Interviewer: What is the target?

Designer: A HEPN domain-containing protein from Planctomycetota, possibly just one domain of it. The site is a helical surface with adjoining loops. All structures and binding outcomes here are computed, not measured.

Interviewer: The target sequence is: MSLSDVQRRHIVEVRLANAEQMLVDASNMLDGGSLRSAANRCYYAVFYAASALAMRDNRTFHKHSGVISYFDAAYVKTGRLSKELGGIIRRAFDQRCETDYDDLVELRRDEVSETLQQARRFVAEVKSLLQTT

The starting binder, a nanobody, is: QVQLQESGGGSVQAGGSLRLSCVASGSNFRFDVMDWYRQAPGKQRELVAGITIFGTITYGDFVKGRFTISRDNAKNTVYLQMDSLKPEDTAVYYCAALRDRNGIPVDLYWGHGTQVTVSS

Co-folded model of the target and the binder:
Amino acid sequence: MSLSDVQRRHIVEVRLANAEQMLVDASNMLDGGSLRSAANRCYYAVFYAASALAMRDNRTFHKHSGVISYFDAAYVKTGRLSKELGGIIRRAFDQRCETDYDDLVELRRDEVSETLQQARRFVAEVKSLLQTT
Amino acid sequence: QVQLQESGGGSVQAGGSLRLSCVASGSNFRFDVMDWYRQAPGKQRELVAGITIFGTITYGDFVKGRFTISRDNAKNTVYLQMDSLKPEDTAVYYCAALRDRNGIPVDLYWGHGTQVTVSS
Repeated sequence: MSLSDVQRRHIVEVRLANAEQMLVDASNMLDGGSLRSAANRCYYAVFYAASALAMRDNRTFHKHSGVISYFDAAYVKTGRLSKELGGIIRRAFDQRCETDYDDLVELRRDEVSETLQQARRFVAEVKSLLQTT
Repeated sequence: QVQLQESGGGSVQAGGSLRLSCVASGSNFRFDVMDWYRQAPGKQRELVAGITIFGTITYGDFVKGRFTISRDNAKNTVYLQMDSLKPEDTAVYYCAALRDRNGIPVDLYWGHGTQVTVSS
């Protein structure tokens, strides 16, 4: 049985709220010097926002890469969102893969701070798009 | 697996009140969007009320302030307080839970339903 329109809207809301919470967590972890954890939260903030768009479009996927590819095809390549956002989510996904596999990867505070700023921009732009329908 | 059990249905005269409960089994109820739906004979299932994990509530247009949804995460329970009942409210009432799996698939679970009958 497929989701109703109301059910989809509620999941979109949940995913956006999770994205916002991840940004808060990332900021707190960055302030506490937990750089890997902060970067991880930045990725999930961006990912939850992209997956909220997918849910609004009644699209579901079983892998993170499916959500990312859909976001690029449906929003970036069409010009509905800037190509800079495509870069943000792709870099965040690649960085998550690197840090998850290699404990020796070093992160700098200024790099993670920039990642957080980019994640905040990503989430804000997706929220704006969802509000204007 | 999540199992949902509704209770509190029954027969009542028009103008009366009923309180439905839906108890969810399993962990993580506090992360589920919870809905009430109803289905009268020969009609399609329609939304009565929904409540998100943040307390955002949606009501079907026919509710017009007569019903109130709430949740108690400590008891894994969602409630539907139904006041000023009308014969038109006669239906089987279903609880639904939507479990978002970290932004990828959404699992949808339905209860077995509880009958509400409102006589004039």

Designer: Numbering runs sequentially along each chain, not by an antibody scheme. Each design alters the template, our best binder so far. Swapped residues are the binder's, and the partners they touch are the target's.

Interviewer: Take leucine in place of Asp35, which hydrogen-bonds to Gln7, and valine in place of Gly50, which grazes His10. Beneficial, detrimental or neutral?

Designer: Detrimental, by prediction, with no reliable pose. Leucine cannot keep that hydrogen bond and valine may crowd His10, so either could be responsible.

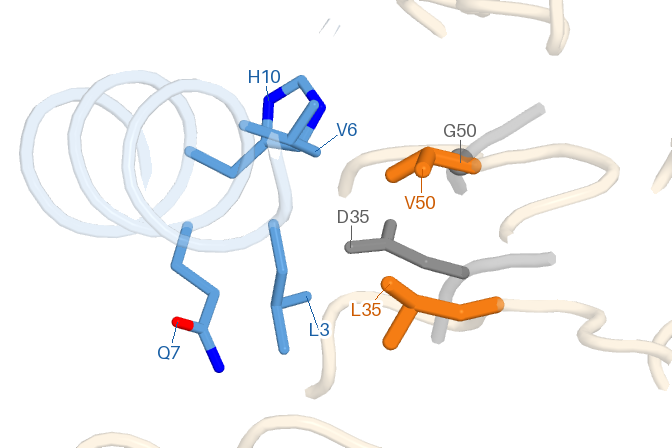
Leucine in place of Asp35 and valine in place of Gly50 near target Gln7 and His10, with old side chains gray, new ones orange and target residues blue. Here and below, any dashes link polar atoms that lie close in one sampled model; the text follows the consensus of the predictions, so the two can differ.

Interviewer: Leu98 rests against Leu3, Gln7 and Ile11, while Gly103's backbone hydrogen-bonds to Arg15 and Ser51. How does affinity change with phenylalanine in place of Leu98 and glutamate in place of Gly103?

Designer: The predictions say it probably falls. No convincing pose emerges. Both swaps add bulk, perhaps more than fits.

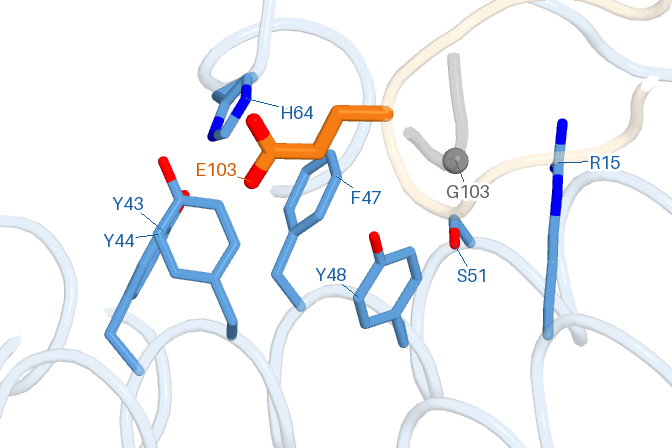
Glutamate in place of Gly103, laid onto the earlier pose, near target Arg15, Phe47, Tyr48 and Ser51.

Interviewer: Asn102 brushes Phe47 and Tyr48. What would you anticipate from aspartate in place of Asn102?

Designer: A predicted decline. The placement is too uncertain for contacts to explain it.

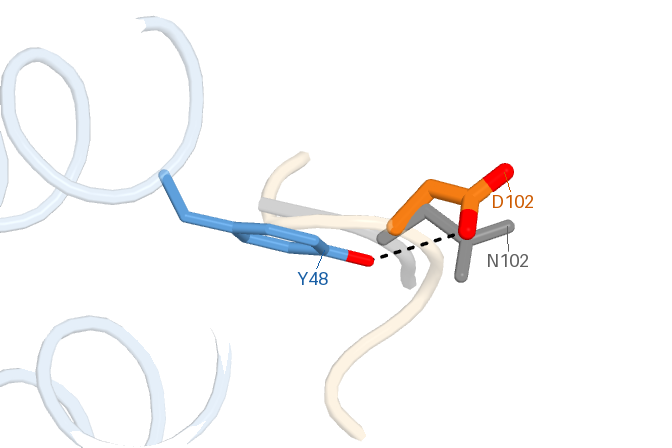
Aspartate in place of Asn102, beside target Tyr48.

Interviewer: Val33 leans on His10, while Asp100 contacts Ile11 and forms a salt bridge with Arg15. With leucine in place of Val33 and proline in place of Asp100, is binding better or worse?

Designer: Worse in the model, without a dependable pose. Proline removes the charge and constrains the loop, though the larger leucine could also matter. The starting binder remains the template.

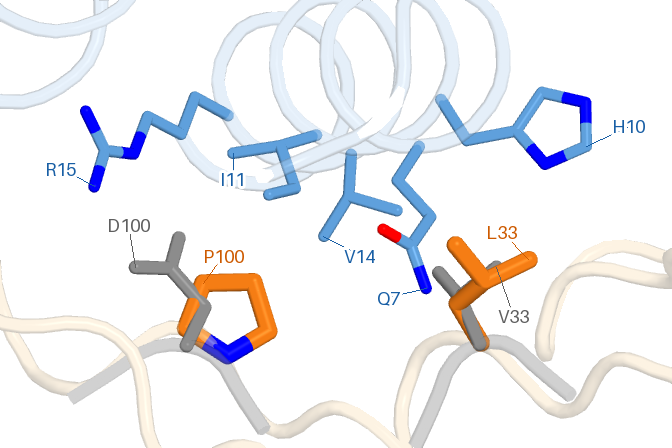
Proline in place of Asp100 and leucine in place of Val33, near target His10, Ile11 and Arg15.

Interviewer: Phe54 touches Ala17. Ile104 lies against Phe47, Phe61, His62 and His64, its backbone bonded to Arg15. How would you label tyrosine in place of Phe54 with leucine in place of Ile104?

Designer: Strongly beneficial, as predicted, and both enter the template. Tyr54 contacts Val14, Ala17 and Asn18, and hydrogen-bonds to Asn18. Leu104 keeps the backbone bond and lies against His62, Lys63 and His64. The added hydroxyl plausibly helps, but this design cannot separate the swaps.

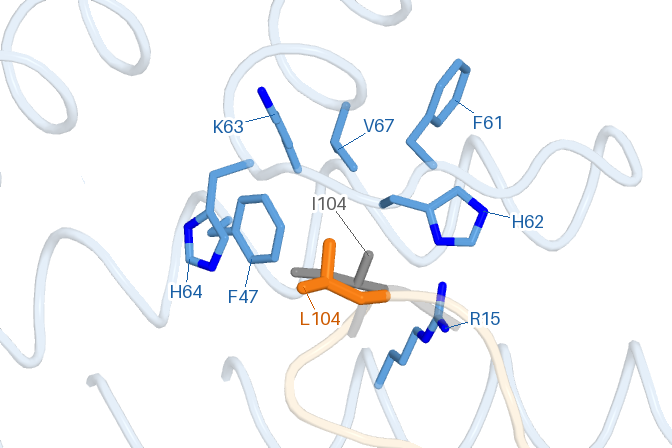
Leucine in place of Ile104, among target Arg15, Phe47, Phe61, His62, Lys63 and His64.

Interviewer: In this template, Thr56 only skims Glu13. What does alanine in place of Thr56 do to affinity?

Designer: It probably lowers it, computationally speaking. Alanine skims Glu13 too, but lacks the hydroxyl that bonds to it in the starting model, which may be the cost.

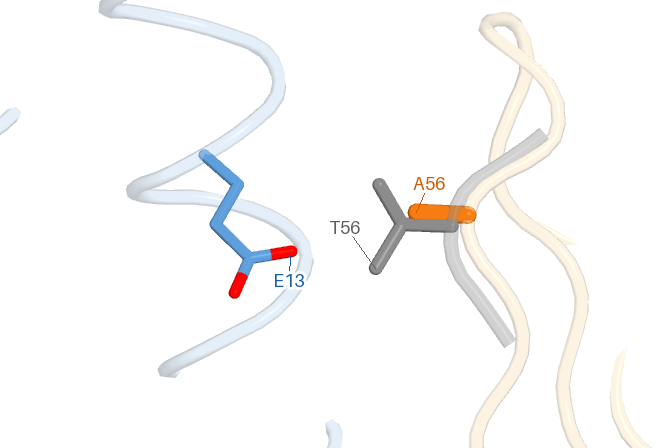
Alanine in place of Thr56, beside target Glu13.

Interviewer: Asn102 now hydrogen-bonds to Tyr48, and Pro105 sits against Phe61 and His62. What do you expect from aspartate in place of Asn102 with threonine in place of Pro105?

Designer: A predicted improvement, so both carry forward. Each touches the target only lightly, but binder Leu104 gains Phe47 and Phe61, and the backbone bond to Arg15 passes from Leu104 to Gly103. The loop may settle better. Aspartate alone fared worse on the starting binder, so context seems to matter.

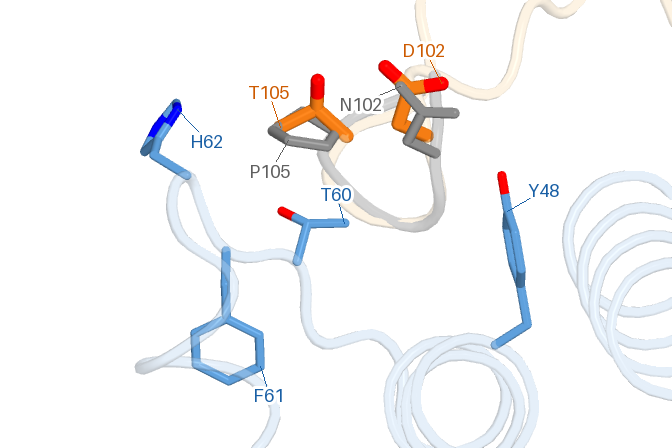
Threonine in place of Pro105 and aspartate in place of Asn102, near target Tyr48, Phe61 and His62.

Interviewer: Ile51 has no lasting target contact, and Leu108 touches Met1. Would valine in place of Ile51 with tyrosine in place of Leu108 beat the template?

Designer: No, it is predicted to bind worse. Tyr108 reaches Leu3 as well as Met1, and Val51 stays clear of the target, so the contacts don't explain it.

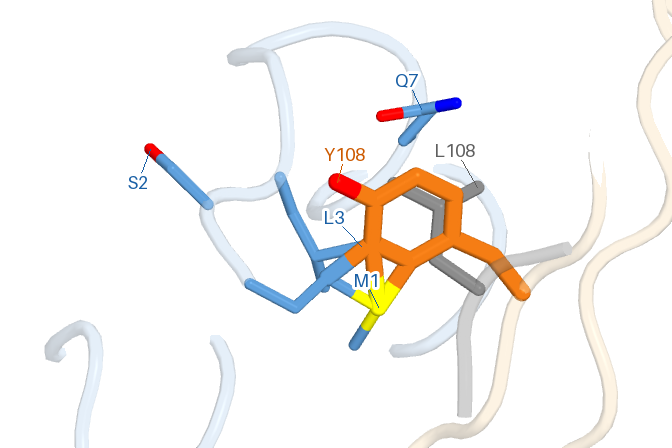
Tyrosine in place of Leu108, near target Met1 and Leu3.

Interviewer: Ile57 has no steady partner on the target. Your label for alanine in place of Ile57?

Designer: Detrimental in the prediction. Alanine has no partner either. Binder Tyr37 gains a bond to Gln7, while binder Thr52 loses Val14. Isoleucine may brace the CDR2 loop.

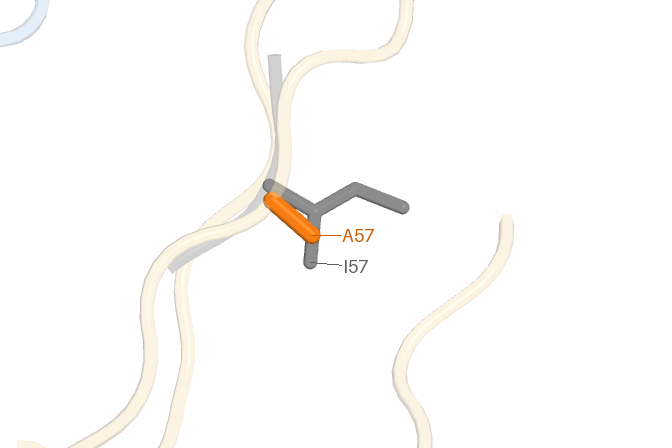
Alanine in place of Ile57, with no target residue close enough to draw.

Interviewer: Gly103's backbone bonds to Arg15. How does aspartate in place of Gly103 affect affinity?

Designer: Predicted affinity drops sharply. Asp103 loses that bond and merely grazes Phe61 and His62, while binder Leu104 loses Phe61, His62 and Lys63. As with the earlier glutamate, this turn may lack room for an acidic side chain, or need glycine's flexibility.

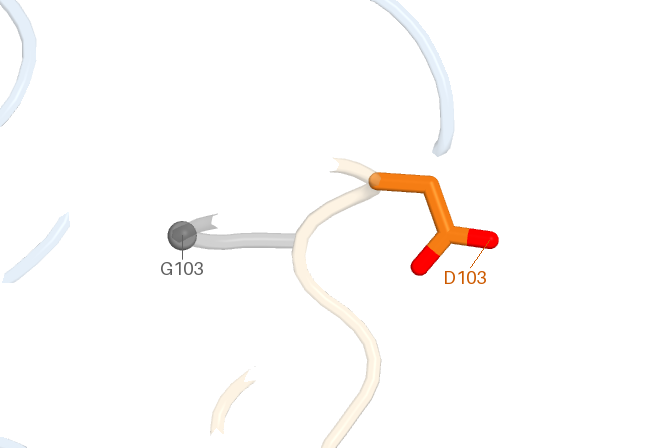
Aspartate in place of Gly103, with the old binder laid onto the new pose and no target residue close enough to draw.

Interviewer: Tyr54 contacts Val14 and Ala17 and bonds to Asn18. What would you anticipate from phenylalanine in place of Tyr54?

Designer: A decline in modelled binding. The ring keeps Val14 and Ala17, but the Asn18 bond goes. This swap isolates the hydroxyl, suggesting it contributed to the earlier gain.

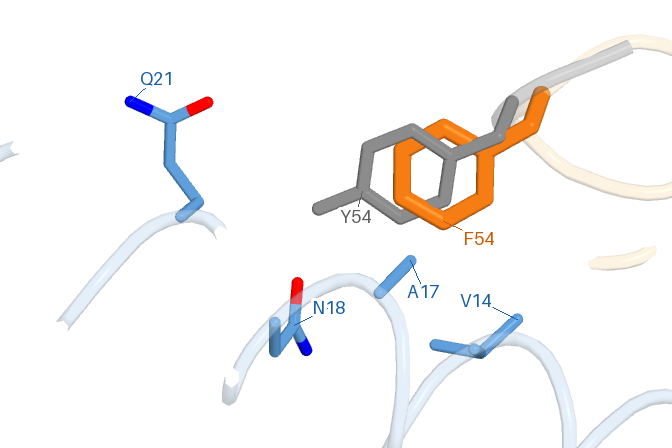
Phenylalanine in place of Tyr54, near target Val14, Ala17 and Asn18.

Interviewer: Leu98 still covers Leu3, Gln7 and Ile11, and Asp100 meets Ile11 and Arg15. Better or worse with isoleucine in place of Leu98 and glycine in place of Asp100?

Designer: Far worse, by prediction. Isoleucine keeps all three partners, while glycine holds none. The lost salt bridge is the likelier cause, consistent with the proline design, though neither changes Asp100 alone.

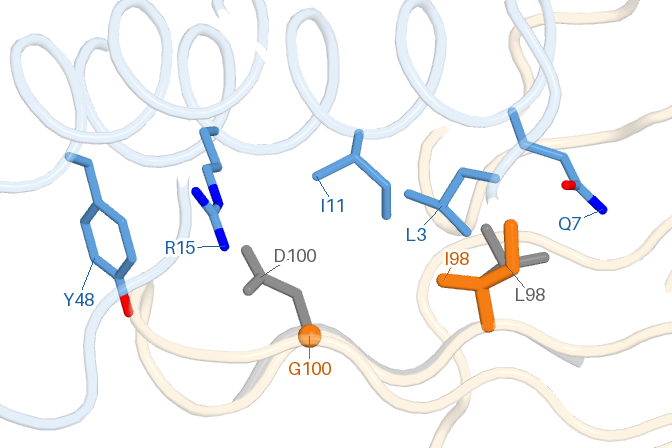
Isoleucine in place of Leu98 and glycine in place of Asp100, near target Leu3, Gln7, Ile11 and Arg15.

Interviewer: Thr52 rests on His10 and Val14, and Thr105 brushes Arg15, Thr60, Phe61 and His62. Which label suits lysine in place of Thr52 with glutamate in place of Thr105?

Designer: Neutral in the model, so the template stands. Lys52 adds a salt bridge to Glu13, and Glu105 hydrogen-bonds to His62. But binder Asp35 and Tyr37 lose their bonds to Gln7 and Ser4, perhaps cancelling the gains.

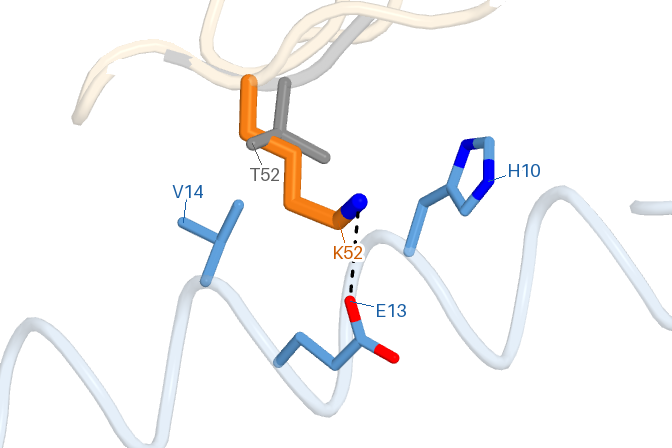
Lysine in place of Thr52, near target His10, Glu13 and Val14.

Interviewer: With those same contacts at Leu98 and Thr105, how does affinity respond to threonine in place of Leu98 and glutamate in place of Thr105?

Designer: Predicted affinity probably stays level, and neither is kept. The smaller Thr98 retains only Ile11, while Glu105 again bonds to His62 and binder Val106 reaches Met55. These may offset one another.

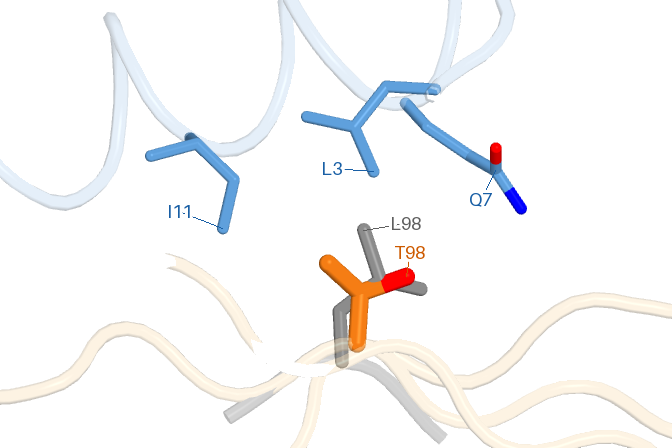
Threonine in place of Leu98, near target Leu3, Gln7 and Ile11.

Interviewer: Phe31 makes no steady target contact. What do you expect from isoleucine in place of Phe31?

Designer: An improvement in predicted binding, and it joins the template. Ile31 also stays off the target, but binder Arg30 now bonds to Asn18, Asp32 meets Val14, and Leu104's backbone regains Arg15. The swap may let CDR1 sit closer.

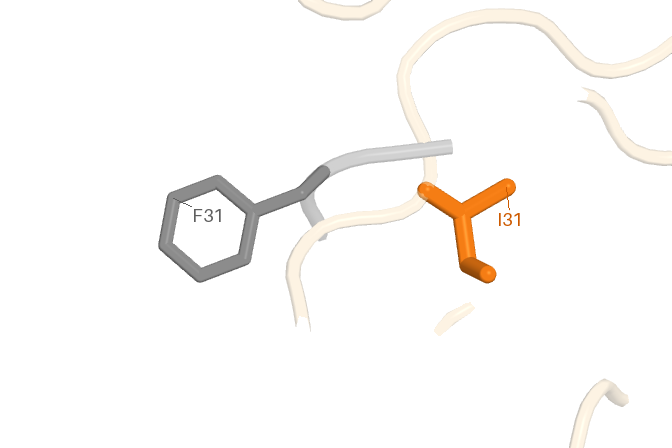
Isoleucine in place of Phe31, with no target residue close enough to draw.

Interviewer: Which design is best overall?

Designer: That one, carrying Ile31, Tyr54, Asp102, Leu104 and Thr105. It is predicted to bind far better than the start, with a confidently modelled interface.

Its sequence is: QVQLQESGGGSVQAGGSLRLSCVASGSNFRIDVMDWYRQAPGKQRELVAGITIYGTITYGDFVKGRFTISRDNAKNTVYLQMDSLKPEDTAVYYCAALRDRDGLTVDLYWGHGTQVTVSS

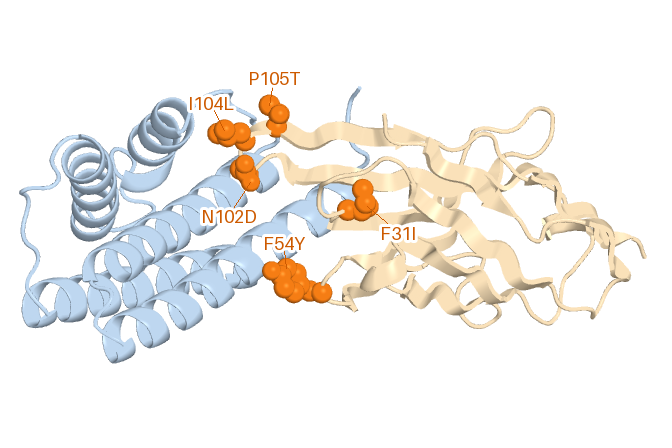
The final complex, with the target pale blue, the binder pale orange and side chains that differ from the start as orange spheres.

Interviewer: So what does this target want from a binder?

Designer: The predictions favor an aromatic ring at binder position 54, lying on target Val14 and Ala17 with a hydroxyl for Asn18. Around target Arg15, they favor an acid at 100, glycine at 103, and a branched hydrophobic residue at 104 reaching Phe47 and the His62 loop.

Binder Leu98, Val106 and Leu108 cover the nonpolar patch formed by target Met1, Leu3 and Ile11. Binder Asp35, Tyr37, Thr56 and Thr58 supply hydrogen bonds to target Gln7, Ser4, Glu13 and His10, respectively. Away from the target, isoleucine is preferred at 31 and 57.

The predictions argue against acids at 103, removing the charge at 100, dropping the hydroxyl at 54 or 56, and assuming that an extra contact means a better design.